Shaping a nanobody against a YjfA family protein

This site on a YjfA family protein from Bacillales poses a mixed chemical problem. Its strands set hydrophobic side chains among charged ones, while its loops expose aspartates and backbone groups. A binder has to cover the nonpolar surface and still offer partners to the polar groups it takes out of water.

Target sequence: MSSIIVTFGLWNNQVYAESHSYDGKSPYYNGCANSAVTKDKKWIDSVSYVELKFSTTCKTAWAKVTITQPAIYNHEADARIVRETDGKAYTCDSPEGNGVVNKGQTSCYTPMVYDFDPRRAQAQGIHAIPNSDAYNKAVTIWY

Starting nanobody: DVQLQASGGGSVQAGGSLRLSCVASQNIDYVFFQGWYRQVPGSQRERVALISHGRADFAGSVEGRFTISRDNAKNSIYLQMNNLKPEDSAVYYCRALYDGSYWGQGTQVTVSS

The two are predicted to dock like this:
């Protein structure tokens, strides 16, 4: 009986802490991107990297993936932002992102998650391996 | 871990239709993508269709004949295959990419002349 009570208590606390009105908004909503800083950068391979972006004014995080030359495939690169505390996540192709990296493009960004304490977020990035159905992947720290 | 179950394969005459289903064992919203691949014995697996948040991308050989859709309430994606041709015969696999790559078991599609 006591284990059930403890489980429900922990679950309820996490639910009450999570939602925010900035979740799922473009980084450009309400000027959040004006104070963007990069909290971590990880190379996915020799020609691509993912950044964990953070707005110091809005206390939001998002992911941006960049490749060093224009994409030669549709869906060549993508980014994902994930919040640790509740698992909320977005990709570049989520509403309010700017779309996956398609042929001719060099970058994409995700919508934001609110990332003020006790929350943390991680950026993840993928880049296609030529002539394969596989992708290279990198993940940043949690911030 | 996520398990994917593909179904809906079968035999049809050229010009016919089939609908493939892929059900995930849990909610996989906000993955990088979900999609369908196919493989003929002795060949490399080829990408047929991808879907991410209601956007779709198709191999040129199937564009205009196949459509892909997602039902998040059922944790499912679907491949509607119309005007099937003998060259569409293959084992079809569904895939989800998020913290790793997850593949369903194959489902055979056979299109006879």
């Amino acid at each position: 009986m006591s284990s059930i009570i403890v489980t429900f208590g922990l679950w309820n606390n996490q639910v009450y802490a999570e939602s925010h009105s900035y979740d799922g908004k473009s980084p450009y909503y309400n000027g959040c991107a004006n104070s963007a800083v990069t909290k971590d950068k990880k190379w996915i391979d020799s020609v691509s990297y993912v950044e964990l972006k953070f707005s110091t004014t809005c206390k939001t995080a998002w992911a941006k993936v960049t490749i060093t030359q224009p994409a030669i495939y549709n869906h060549e690169a993508d980014a994902r932002i994930v919040r640790e505390t509740d698992g909320k996540a977005y990709t570049c192709d989520s509403p309010e992102g700017n779309g996956v990296v398609n042929k001719g493009q060099t970058s994409c960004y995700t919508p934001m998650v609110y990332d003020f304490d006790p929350r943390r977020a991680q950026a993840q990035g993928i880049h296609a391996i030529p002539n394969s159905d596989a992708y290279n992947k990198a993940v940043t720290i949690w911030y | 871990d996520v398990q994917l179950q593909a179904s809906g394969g079968g035999s049809v005459q050229a010009g016919g239709s089939l609908r493939l289903s892929c059900v995930a064992s849990q909610n996989i919203d906000y993955v990088f993508f979900q999609g369908w691949y196919r493989q003929v014995p002795g060949s490399q697996r080829e990408r047929v269709a991808l879907i991410s948040h209601g956007r779709a991308d198709f191999a040129g050989s199937v564009e205009g004949r196949f459509t892909i859709s997602r039902d998040n309430a059922k944790n499912s994606i679907y491949l509607q295959m119309n005007n099937l041709k003998p060259e569409d015969s293959a084992v079809y696999y569904c895939r989800a990419l998020y913290d790793g790559s997850y593949w369903g078991q194959g489902t055979q599609v056979t299109v006879s002349s």

All structures and binding effects here are computed, not measured. Numbering is sequential along each chain and follows no antibody scheme. Residues belong to the binder unless marked as the target's.

At the start, F32 in CDR1 lies across the target's strand residues D78, A79, R80, Q124 and I126. CDR2 meets the target loop around D93, and CDR3 runs beside target D133, Y135 and K137. Each variant is made from the best design so far, the incumbent, and compared with it.

1. With Y to L at position 30 in CDR1 and R to Y at position 95 in CDR3, predicted binding drops. In the incumbent, Y30 rests on target A89 and its backbone hydrogen-bonds to target R80, while R95 bonds to the backbone of target D133. Tyrosine may not reproduce that bond, but the variant cannot be placed reliably, so the cause is uncertain. Neither change is kept.

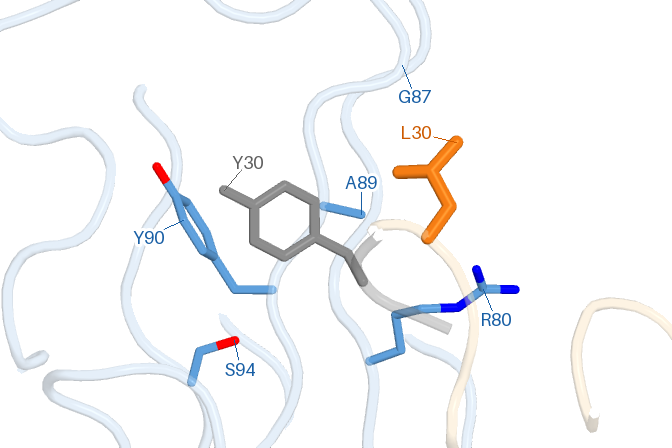
Y to L at position 30 near target R80, A89 and Y90, with the old side chain gray, the new one orange and target residues blue. Throughout, dashed lines are the polar contacts of just the one model drawn; some don't hold up in repeat predictions, and the text doesn't count them.

2. The modelled interface with F to Q at position 32 and R in place of CDR3's L97 is likely worse than the incumbent's. Polar side chains replace the ring on the strands and the leucine against target Y135. Lost hydrophobic burial is a reasonable inference, though no dependable structure confirms it. The incumbent stays.

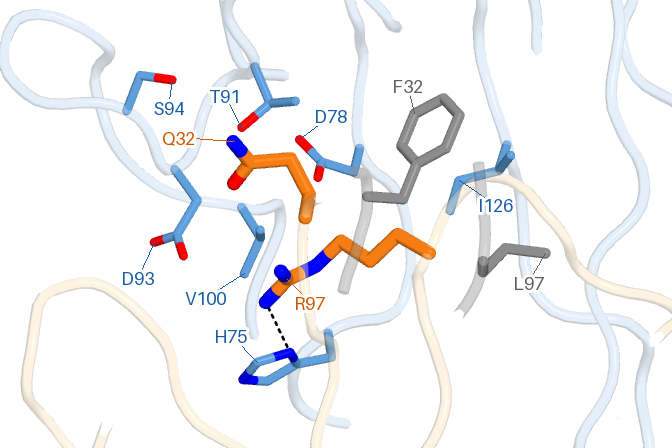
F to Q at position 32 and L to R at position 97, with target H75, D78, D93 and I126.

3. Changing R to H at position 95 and D to Q at position 99, both in CDR3, produces looser predicted binding. D99 only grazes target K137, so suspicion falls on histidine being too short to reach target D133 as arginine does. The new contacts are unresolved, and both changes are dropped.

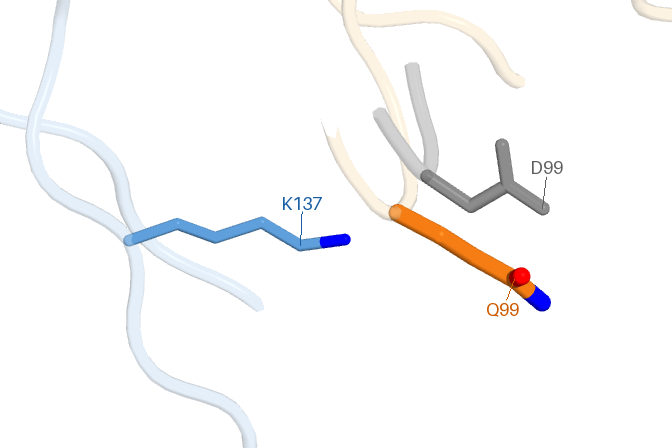
D to Q at position 99, beside target K137.

4. The variant with H to E at position 53 in CDR2 and Y to L at position 98 in CDR3 roughly ties on predicted affinity. E53 still touches target D93 and S94, trading histidine's hydrogen bond to S94 for contact with target P95. L98 retains the backbone bond to target K137 and adds packing against target R80. Gains and losses may cancel, and the incumbent stands.

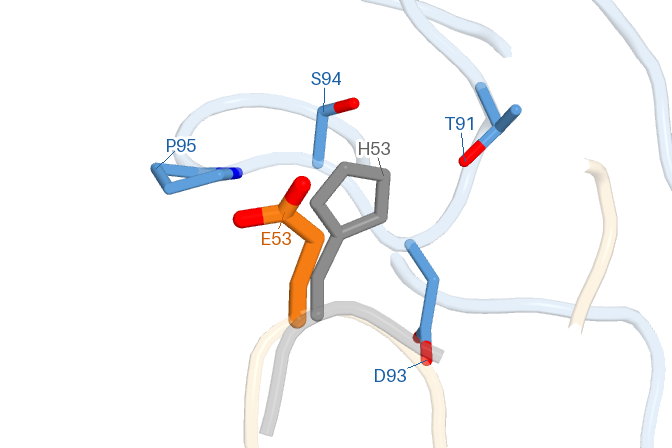
H to E at position 53, with target D93, S94 and P95.

5. With Y to F at position 30 and D to S at position 57 in CDR2, the variant is expected to bind about as strongly. F30 keeps the backbone bond to target R80 but leaves target A89, and S57 gives up a faint touch on target N74. Neither lost contact seems to matter much here. The changes are not carried forward.

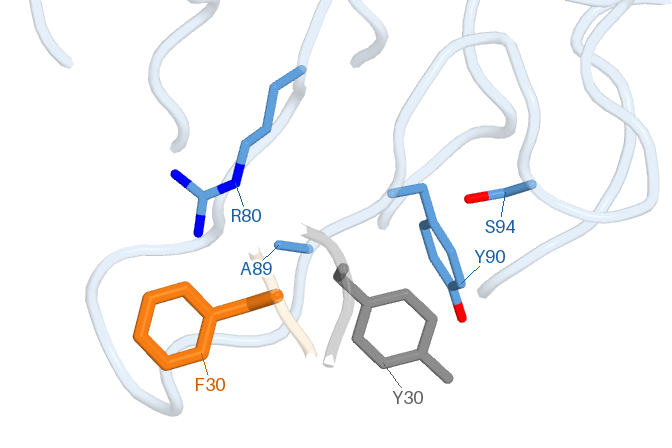
Y to F at position 30, with target R80, A89 and Y90.

6. Given F to L at position 32, R to A at position 55 in CDR2 and R to I at position 95, predicted binding drops sharply. The old side chains meet the target's strands, D93 and D133, respectively. Shortening all three plausibly weakens separate footholds at once, although no trustworthy arrangement emerges to show it. All are discarded.

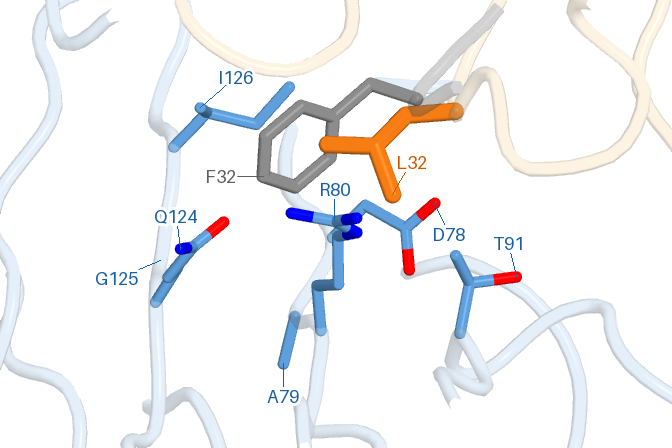
F to L at position 32, among target D78, A79, R80, Q124 and I126.

7. For Y to R at position 30 and L to V at position 97, the computed interface is likely worse. Arginine brings positive charge near target R80, and valine may fall short of target Y135, which leucine reaches. Both explanations are tentative because the variant's placement is uncertain. The starting design remains the incumbent.

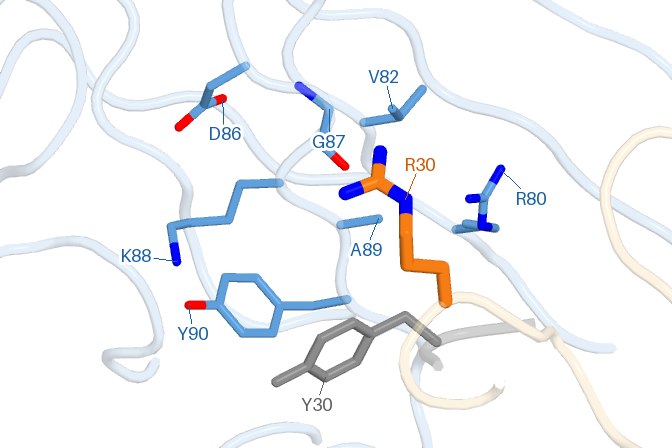
Y to R at position 30, laid onto the earlier design's pose, near target R80, K88 and A89.

8. Changing D to E at position 29 in CDR1 and G to R at position 54 in CDR2 produces tighter predicted binding. Neither old residue holds the target steadily, nor does E29. R54, however, lies against target D93, bonds to it through its own backbone, and donates hydrogen bonds to the backbone of target D93 and S94. Y98 also settles against target R80. Arginine's reach and multiple donors suit exposed loop carbonyls, making it the likelier contributor, though it is not tested alone. Both changes are kept.

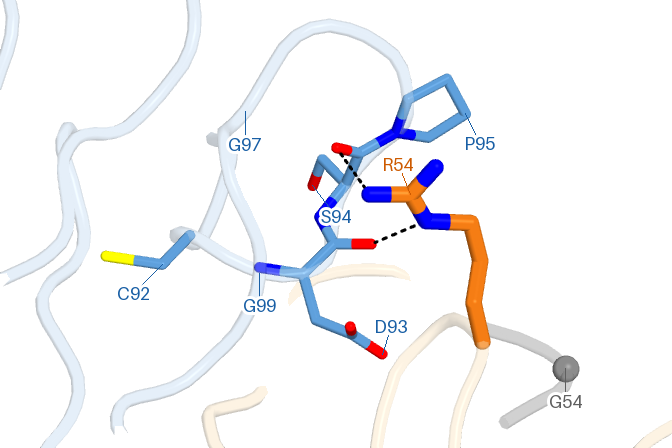
G to R at position 54, with target D93, S94, P95 and G97.

9. Against the incumbent, the variant with Y to N at position 30, H to E at position 53 and D to I at position 99 wins on predicted affinity. N30 preserves the contacts with target R80 and A89 but loses one the incumbent makes with target Y90. E53 packs less widely than histidine but hydrogen-bonds to target S94. I99 keeps a backbone bond to target K137 and adds packing against target Q124 and V139. Elsewhere, R55 meets target H75 and W103 meets target D133, while L97 leaves target I126. Since E53 earlier featured in a tie, isoleucine's nonpolar contact is an appealing but unproven explanation. All three changes carry forward.

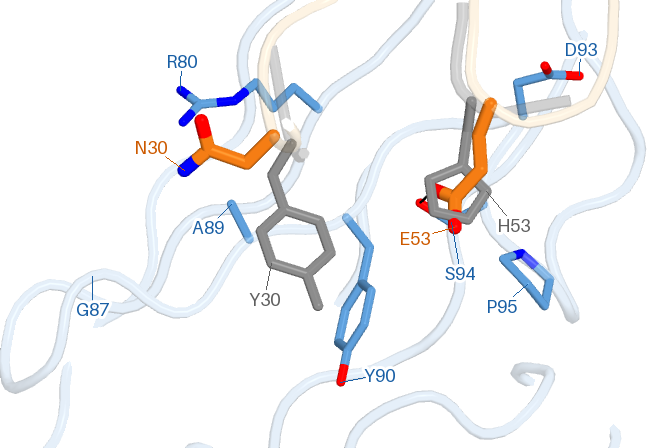
Y to N at position 30 and H to E at position 53, with target R80, A89, D93, S94 and P95.

10. With R to T at position 55 and Y to L at position 98, the variant is expected to bind more strongly. R55 leans on target H75 and N102, whereas T55 bonds to target D93 through both backbone and side chain, a natural role for a short hydroxyl donor beside a carboxylate. L98 sits against target R80, which the incumbent's tyrosine only brushes. Together these gains appear to outweigh a lost bond from D57 to target H75, and both changes stay.

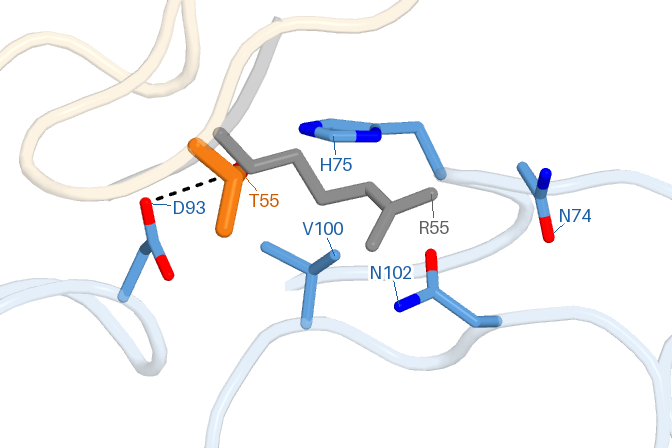
R to T at position 55, with target H75, D93, V100 and N102.

11. Given F to W at position 32, R to W at position 54, L to R at position 97 and I to W at position 99, predicted binding falls steeply. The changes remove R54's side-chain bonds, which by now include a salt bridge to target D93, and alter three hydrophobic contacts with the strands. The tryptophans may be too bulky, but without a reliable structure the blame cannot be divided. None is kept.

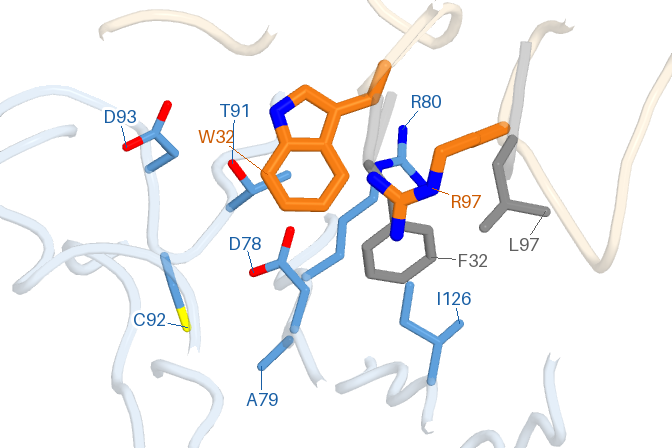
F to W at position 32 and L to R at position 97, laid onto the earlier design's pose, with target D78, R80 and I126.

12. The modelled interface with L to F at position 50 in CDR2 and R to S at position 54 is likely far worse than the incumbent's. F50 touches target H75, as leucine does. S54 still bonds to target D93 but lacks the salt bridge and the reach to target S94, P95 and G97. Nearby, S52 loses its bond to target H75 and its packing on target D93, and E53 loses its bond to target S94. Either the shorter serine or crowding by the ring could loosen CDR2. The incumbent stays.

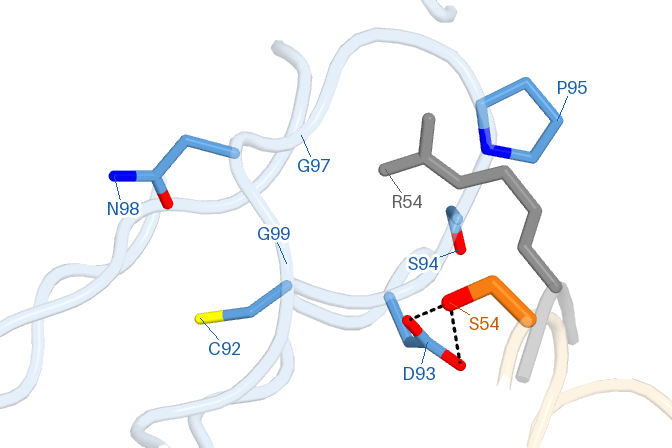
R to S at position 54, with target D93, S94, P95 and G97.

13. Changing Q to T at position 34, D to N at position 57, G to E at position 100 and S to D at position 101 produces tighter predicted binding. Position 34 in CDR1 makes no steady contact before or after, and the two CDR3 positions continue to skim target K137. N57 turns aspartate's faint contacts into packing against target N74 and H75, with hydrogen bonds to target H75 and N102. F33 and T55 also close on target H75, and T55 on target V100. An amide can donate hydrogen bonds where a carboxylate cannot, which may explain the gain, though the other changes could contribute. All four are kept.

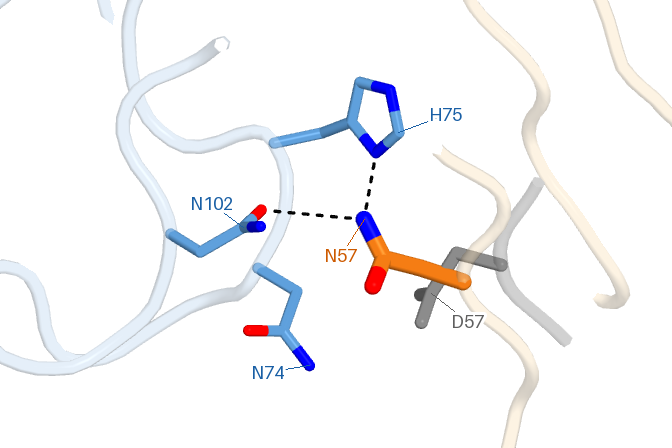
D to N at position 57, with target N74, H75 and N102.

14. The variant with F to Q at position 32 and L to F at position 50 loses heavily on predicted affinity. Q32 still reaches target R80 and I126, but no longer D78, A79 or Q124. F50 stays on target H75, while T55 leaves target H75 and V100, and framework R47 loses its bond to target N74. A regained salt bridge from R54 to target D93 evidently does not compensate. Poorer coverage of the strands and crowding near target H75 are both plausible causes, and neither change survives.

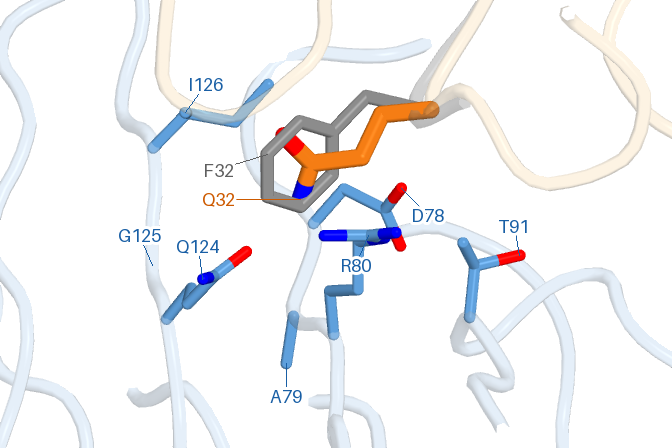
F to Q at position 32, among target D78, A79, R80, Q124 and I126.

15. With F to L at position 32, F to M at position 33 in CDR1, L to R at position 97 and I to V at position 99, the variant is expected to bind far less strongly. L32 loses target Q124, and M33 keeps target H75 but loses Y135, which R97 still touches. V99 holds target Q124 but gives up V139 and the bond to K137. N30 and E53 gain contacts, while R45, R47 and L50 lose some. Several small packing losses probably add up, and the incumbent stands.

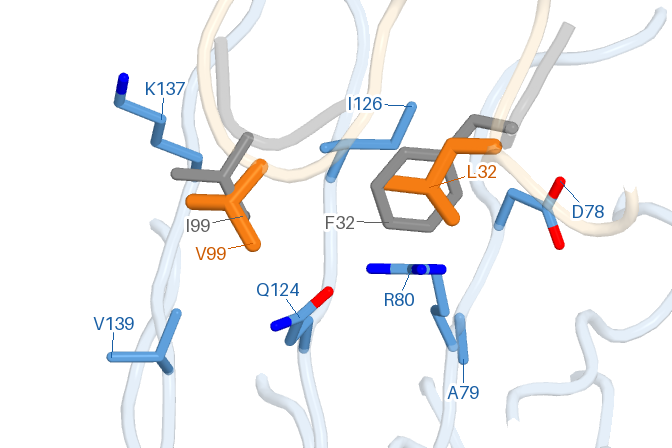
F to L at position 32 and I to V at position 99, with target R80, Q124, I126, K137 and V139.

The best design overall is variant 13, which also carries the changes from variants 8, 9 and 10. It is predicted to bind far better than the start, with a confidently modelled interface.

Final sequence: DVQLQASGGGSVQAGGSLRLSCVASQNIENVFFTGWYRQVPGSQRERVALISERTANFAGSVEGRFTISRDNAKNSIYLQMNNLKPEDSAVYYCRALLIEDYWGQGTQVTVSS

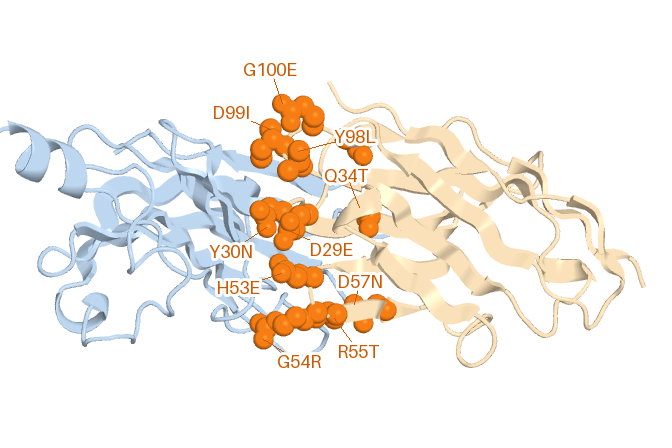
The whole final complex, with the target pale blue, the binder pale orange and the side chains that differ from the start as orange spheres.

On the target's strands, the predictions favor well-fitted hydrophobic side chains: phenylalanine at position 32, F33 and L97 against target Y135, L98 against target R80, and I99 against target Q124 and V139. Position 30 bonds through its backbone and accommodates tyrosine, phenylalanine or asparagine.

On the loops, they favor hydrogen-bond partners of suitable length. S52, E53, a long R54 and a short T55 engage target D93 and its neighbors, while a neutral amide at position 57 meets target H75 and N102. R95 holds target D133, supported by framework Y37, R45 and W103.

The predictions disfavor replacing F32 with a smaller, larger or polar residue, putting phenylalanine at position 50, and giving up R54, R95 or L97. Each of these preferences is inferred from changes made in combination.